Mutations in a minibinder designed against a cupin

The target was a cupin from Neomicrococcus.

Target sequence: MTKQSQEQVDRYIALMERQTSEGPTKHAVHELVRDGQLSQLLVYLAEGGQLSDHPKPPAAALQVLRGTITVAWTGENGVAQQEEIATGDLFVLPNAVHNVSPLGGAACFLLTRVVA

Starting binder sequence: SLEELWDFVRTYAAYNLFSYDEDEARENFAFALRLRLEDGIIDPEDIEKLLSKEEWAELAKDPELAKEKYKEIFEEILEELKQ

In silico complex, binder last:
Amino acid sequence: MTKQSQEQVDRYIALMERQTSEGPTKHAVHELVRDGQLSQLLVYLAEGGQLSDHPKPPAAALQVLRGTITVAWTGENGVAQQEEIATGDLFVLPNAVHNVSPLGGAACFLLTRVVA
Amino acid sequence: SLEELWDFVRTYAAYNLFSYDEDEARENFAFALRLRLEDGIIDPEDIEKLLSKEEWAELAKDPELAKEKYKEIFEEILEELKQ
């Protein structure tokens, strides 16, 4: 499938909302696009969920589709850093181990990355 | 559809980036698959086709996709549906 309509994206978000509400985790992922090394993941975070600390892939950026997220990491000088990314905003992930949390409720974002 | 099942398997290969506990990852895989079966996005016949020798060999071209733990869960779910 080469086109992902808004209706299909909304269907996957609803499925992930149900998955995080009823299942064992408060985060869920669905890969919308895979074209060679290009990957786009739809990521859903229920309230109280988190993507725990993980390294940045070789290249990655996100756009928030619903709600607001906080991305947190340790800066080059050892100082704690964070950014709040609201619906519609684009953010290039830091070249550091980082975590991602929803702020003020559930959130959903599109992660674009290069895979090995 | 079989296409949706391929998308699901690729999703769960990517999901390993966000999971720290193997038991939690297996439980989540099974739960997410059952939701797709319930919703009709994936049918049991799609699973049977994916497990066929020809299709599994195609999946196994990427070893992150053709993991034994996924195969075990697929087989468990198909066996449950016979009950």

All structures and mutational effects described here were computed, and none was measured in an experiment.

The first trial introduced E27D+L35R into the starting binder, which served as the template. In its second helix, Glu27 rested on target Pro24, and Leu35 lay against target Leu15, Arg18 and Gln19. Computed binding fell sharply, and no reliable pose emerged. Arginine may have suited this site poorly, bringing positive charge beside target Arg18, although the shortened residue 27 could also have contributed.

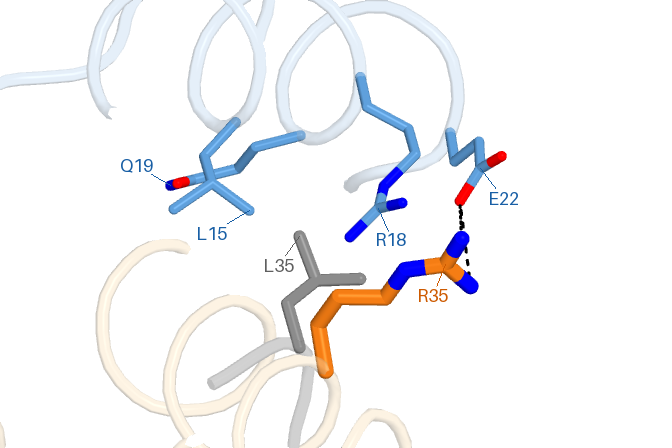
L35R beside target Leu15, Arg18, Gln19 and Glu22, with the old side chain in gray, the new one in orange and target residues in blue. Each close-up shows one of several predicted models, with close polar atoms joined by dashes; the text follows the consensus of the predictions, so the two can differ.

Trial 2 combined I41G+K82N. Binder Ile41, in a loop, leaned on target Arg11, while Lys82 had no lasting contact with the target. The predicted effect was strongly negative, and the binder could not be placed with confidence. Glycine may have removed useful packing or loosened the loop.

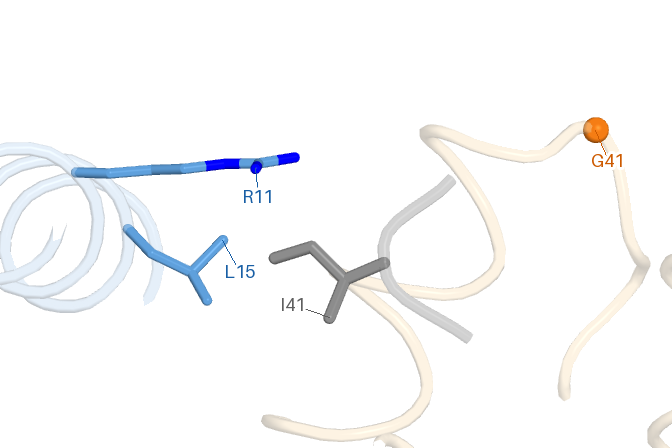
I41G, overlaid on the template's pose, with target Arg11 and Leu15.

In trial 3, E24R+A32L replaced a glutamate lying against target Thr25 and an alanine that grazed target Gln19. The pair was expected to hurt considerably. Without a trustworthy pose, the charge reversal and the added bulk remained equally plausible causes.

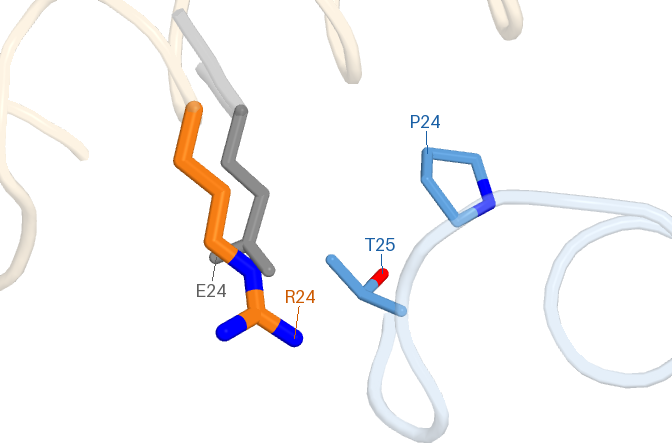
E24R with target Pro24 and Thr25.

Trial 4 tested L35F+I41M, altering the binder residues that met the target helix at Leu15, Arg18 and Gln19 and, further along, at Arg11. Computed binding went far down, and the placement became uncertain. Both replacements were hydrophobic, so shape probably mattered here as well as nonpolar character.

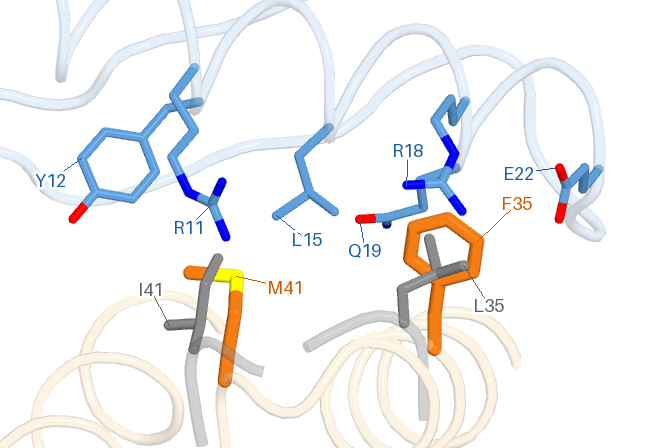
L35F+I41M with target Arg11, Tyr12, Leu15, Arg18, Gln19 and Glu22.

Trial 5 made Y12F+A32V near target Gln19, which formed a hydrogen bond with binder Tyr12 and lightly touched binder Ala32. The predicted effect was negative. Val32 packed against the glutamine, but Phe12, lacking a hydroxyl, kept no stable contact, and binder Glu3 let go of target Met1. The added packing apparently did not offset these losses.

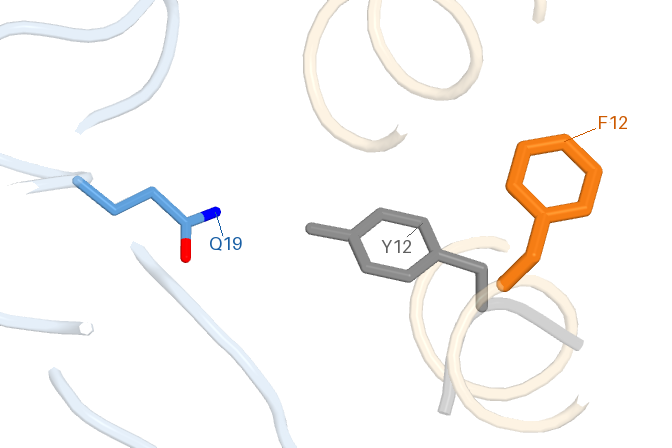
Y12F with target Gln19.

T11K+R36N followed in trial 6. Binder Thr11 sat on target Val29 and His30 and hydrogen-bonded to the backbone of target Glu31, while binder Arg36 covered target Leu15. A large drop in binding was predicted, with no dependable pose. A long lysine was unlikely to reproduce threonine's close fit to the strand, and asparagine may have been too short to reach the leucine.

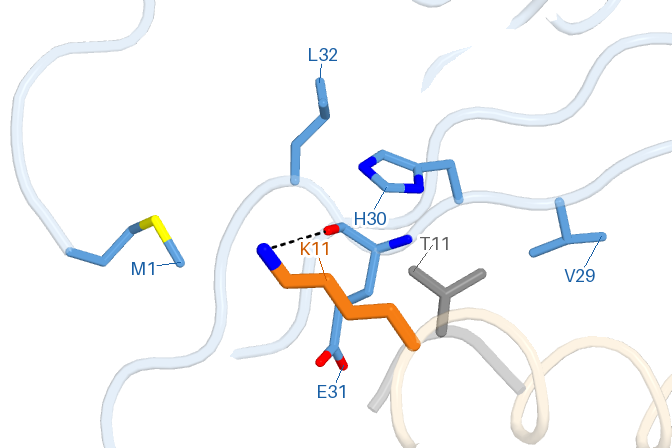
T11K with target Met1, Val29, His30, Glu31 and Leu32.

Trial 7 paired A32K+D39G, at binder positions that only brushed target Gln19 and Arg11, respectively. These mutations were expected to hurt badly, and the complex was left unresolved. Lysine might have crowded the interface, whereas glycine removed an acid near the target's arginines and could have weakened the helix.

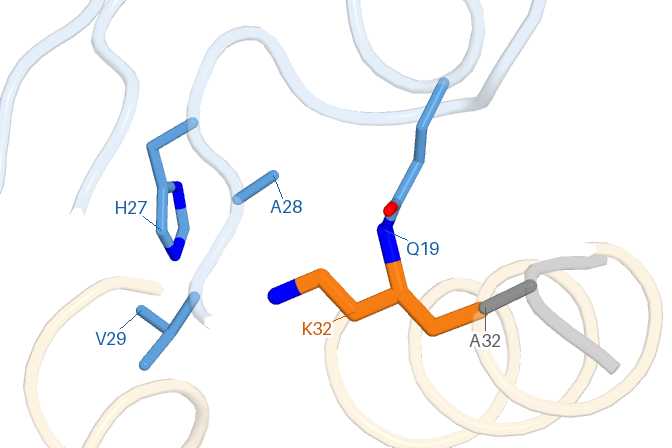
A32K with target Gln19, His27, Ala28 and Val29.

Trial 8 made the single mutation D7I in the first helix, where binder Asp7 had no consistent target contact. Computed binding went up, and the variant became the template. Ile7 just reached target His30 and Glu31, while binder Glu3 lost its hydrogen bond to target Met1 and binder Tyr15 lost some packing. These contacts hardly explained the gain, but removing a negative charge near target Glu31 may have helped.

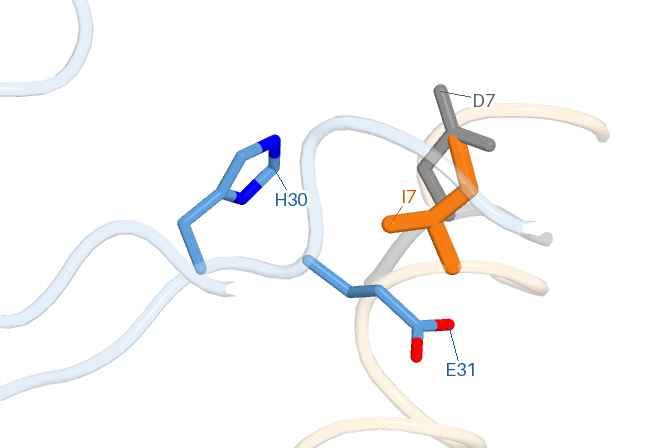
D7I with target His30 and Glu31.

Trial 9 applied R10N+F31P to this template. Binder Arg10 formed a salt bridge with target Glu31, despite lying close to the like charge of target Arg34, and binder Phe31 spread over target Gln19, Glu22, Gly23 and Pro24. The predicted effect was large and negative. Asn10 retained only a marginal contact with Glu31, and Pro31 with Pro24. Losing the salt bridge and the aromatic surface probably mattered, and proline could also have distorted the helix.

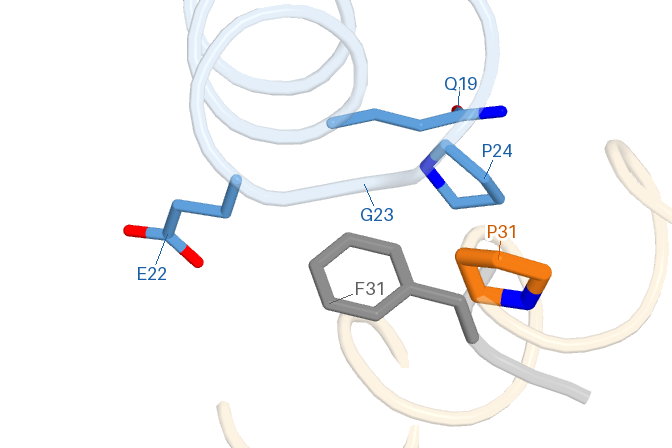
F31P with target Gln19, Glu22, Gly23 and Pro24.

In trial 10, F31P+A32W replaced the same phenylalanine and the adjacent alanine at the edge of target Gln19. Computed binding again dropped steeply, this time without a credible pose. A ring at position 32, facing a different way around the helix, probably could not substitute for the one removed.

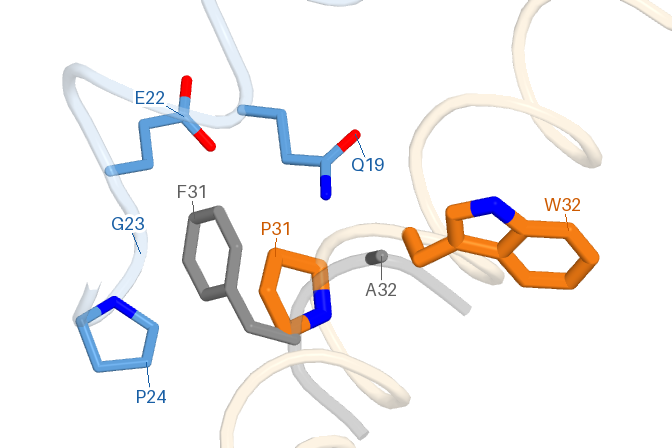
F31P+A32W with target Gln19, Glu22, Gly23 and Pro24.

Trial 11 examined E4D+F18I. Binder Glu4 hydrogen-bonded to target Tyr12, and binder Phe18 contacted target His27, Val29 and Leu51. Computed binding was essentially unchanged, and the template was kept. Asp4 scarcely reached the tyrosine, Ile18 held on to Val29 and Leu51, and binder Asp39 switched its salt bridge from target Arg18 to Arg11. Position 18 thus seemed not to need a ring, although opposing effects could have cancelled.

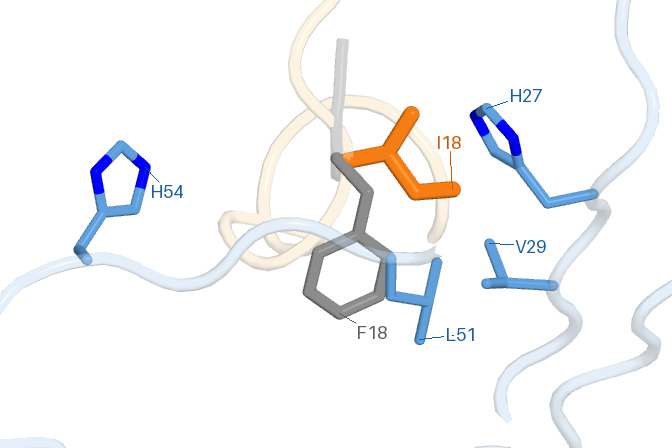
F18I with target His27, Val29, Leu51 and His54.

Trial 12 combined E4L+F31H, changing the partner of target Tyr12 and the ring lying over target Gln19 through Pro24. The pair was expected to hurt severely. Leu4 packed against target Met1 instead, and binder His31 no longer reached Pro24. Binder Tyr12, Arg36 and Asp39 also lost contacts with the target helix. The smaller, more polar ring may have covered its site less well, but its effect was not isolated.

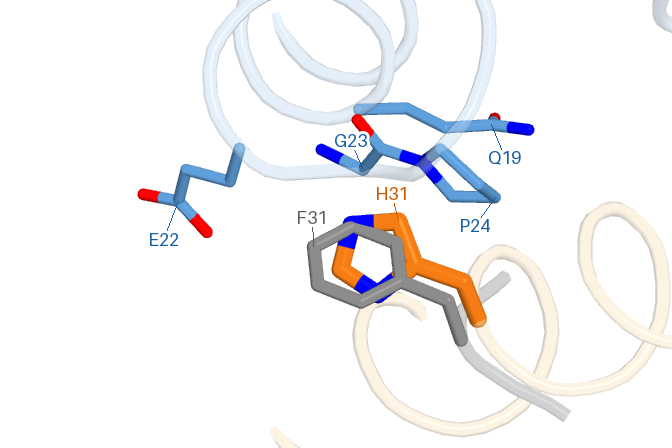
F31H with target Gln19, Glu22, Gly23 and Pro24.

F29N, in trial 13, altered a second-helix residue with no persistent target contact. Computed binding went down. Asn29 likewise stayed clear of the target, yet binder Tyr12 lost its hydrogen bond to target Gln19, and binder Phe18 and Asn28 slipped off target Val29 and Pro24. The phenylalanine may have supported the binder's fold and so positioned these residues.

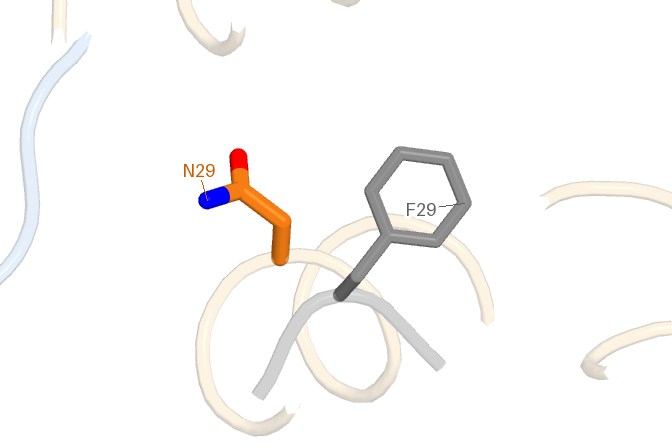
F29N, with no target residue near enough to be drawn.

Trial 14 tested R10E+L35Y, replacing the arginine paired with target Glu31 and the leucine set against target Leu15, Arg18 and Gln19. The predicted effect was heavily negative, and no convincing pose was found. Glutamate would have faced a like charge at target Glu31, and tyrosine, like the earlier replacements at position 35, may have been too large.

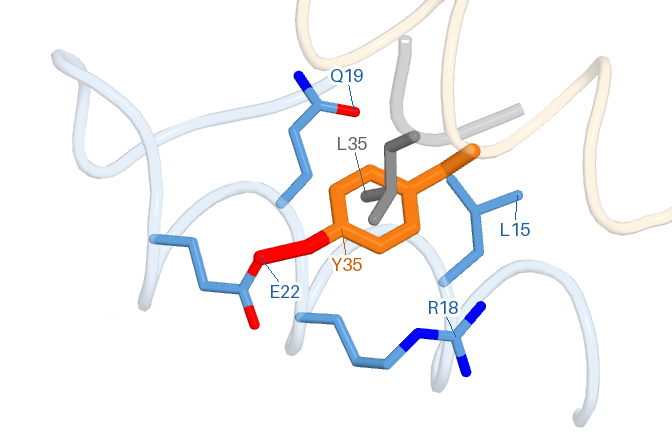
L35Y with target Leu15, Arg18, Gln19 and Glu22.

In trial 15, F18M+F31Y changed the binder ring on target His27, Val29 and Leu51 and the one on target Gln19 through Pro24. This pair was expected to help, and both mutations entered the template. Tyr31 preserved the earlier packing and added a hydrogen bond to target Glu22. Met18 touched only target Leu51, while binder Tyr15 and Glu24 engaged target His27, and binder Tyr12 lost its bond to target Gln19. The added hydroxyl offered a plausible explanation, though neither mutation was tested alone.

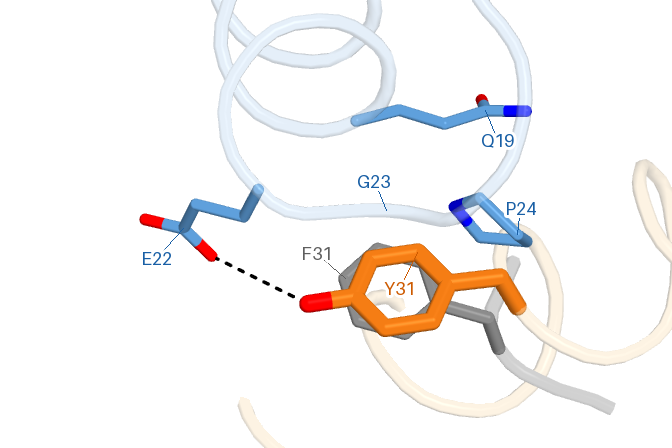
F31Y with target Gln19, Glu22, Gly23 and Pro24.

Trial 16 made T11S, removing a methyl group from the threonine that sat on target Val29 and His30 and bonded to the backbone of Glu31. The predicted effect was negative. Ser11 kept the hydrogen bond and the His30 contact but lost Val29, and binder Glu24, Asn28 and Arg36 lost interactions with the same strand. The methyl group therefore appeared to help seat the binder.

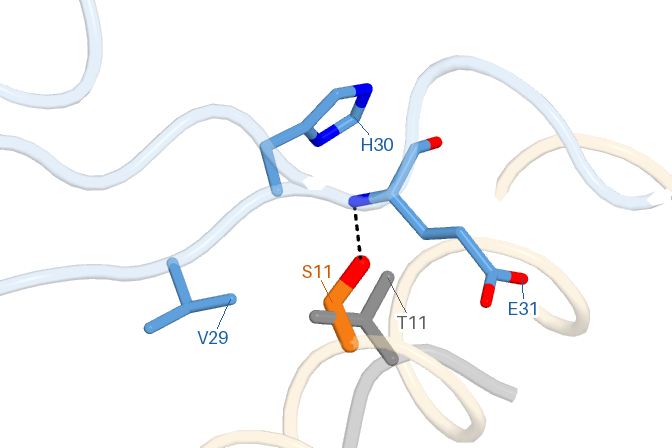
T11S with target Val29, His30 and Glu31.

Trial 17 introduced F8Y+A32G, where binder Phe8 had no regular target contact and Ala32 skimmed target Gln19. Computed binding declined. Both new residues touched Gln19 only lightly, and binder Glu24 left target His27. Glycine could have destabilized the helix, or the new hydroxyl could have been poorly accommodated.

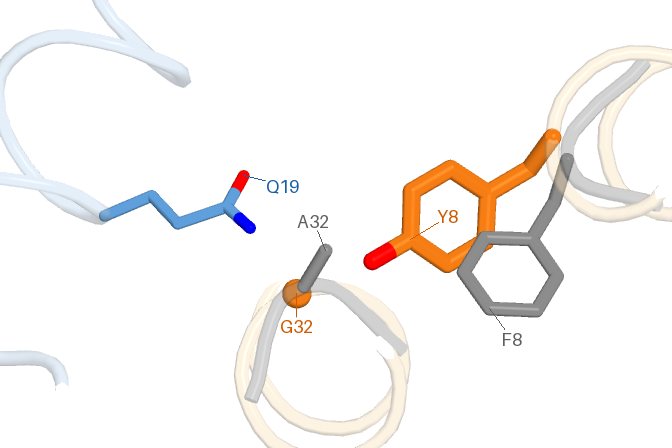
F8Y+A32G with target Gln19.

L17E+Y20E was examined in trial 18. Binder Leu17 made a glancing contact with target Pro55, and the loop residue Tyr20 lay against target Asp53 and His54. The predicted effect was positive, and both mutations were carried forward. Glu17 formed a salt bridge with target Arg113, whereas Glu20 had no stable partner. The new charge pair probably outweighed the lost packing, although the two contributions were not separated.

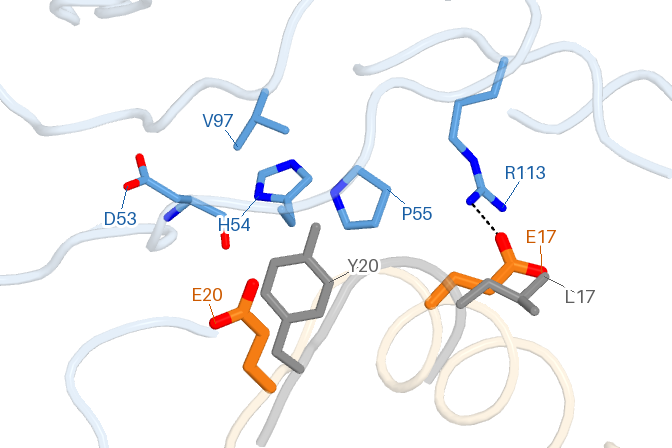
L17E+Y20E with target Asp53, His54, Pro55, Val97 and Arg113.

Trial 19 applied F8Y alone, at a binder position that still lacked a sustained target contact. Computed binding fell substantially. Tyr8 gained no lasting partner, and the only other change was added packing of binder Arg10 against target Glu31, so the contacts did not account for the result. An unfavorable hydroxyl within the binder's own packing would fit both trials containing F8Y.

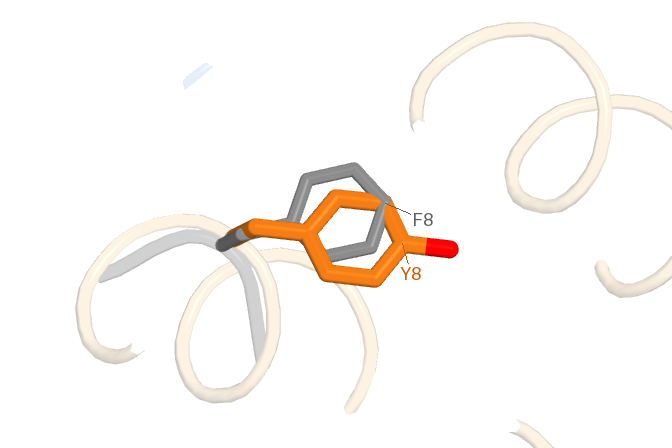
F8Y, with no target residue within drawing distance.

The best design was the template from trial 18, carrying D7I+L17E+F18M+Y20E+F31Y. Its interface was modelled with confidence, and its predicted binding was far better than that of the starting binder.

Final binder sequence: SLEELWIFVRTYAAYNEMSEDEDEARENFAYALRLRLEDGIIDPEDIEKLLSKEEWAELAKDPELAKEKYKEIFEEILEELKQ

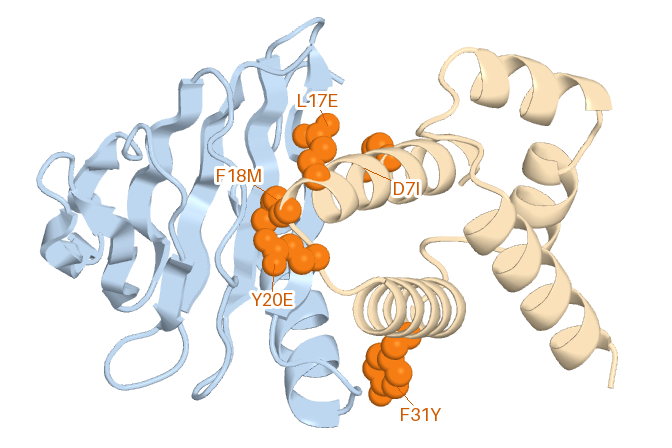
The final complex, with the target in pale blue, the binder in pale orange and side chains that differ from the start as orange spheres.

Overall, the predictions favored a binder that engaged the target's strands mainly with its first helix. Position 11 called for threonine, which supplied both a methyl group for target Val29 and a hydrogen bond to the backbone of Glu31. Binder Tyr15 met target His27 and Val29, while Ala14 and Met18 rested on target Leu41, and position 18 appeared to accept several hydrophobic side chains. Complementary charges flanked this patch, with binder Arg10 facing target Glu31 and binder Glu17 facing target Arg113. Isoleucine was preferred to aspartate at position 7.

On the second helix, the favored design had tyrosine at position 31, covering target Gln19 through Pro24, and leucine at 35, against target Leu15, Arg18 and Gln19. Binder Asn28 hydrogen-bonded to target Gln19, Thr25 and the His27 backbone, Arg36 joined target Leu15 and His30, and the acids at 38 and 39 paired with target Arg18.

The predictions disfavored serine at position 11, tyrosine at 8 and asparagine at 29, the last two despite lying outside the direct interface. On the weaker evidence of paired mutations, they also argued against losing the positive charge at 10, placing proline or histidine at 31, enlarging Leu35, or replacing Ala32 or Ile41.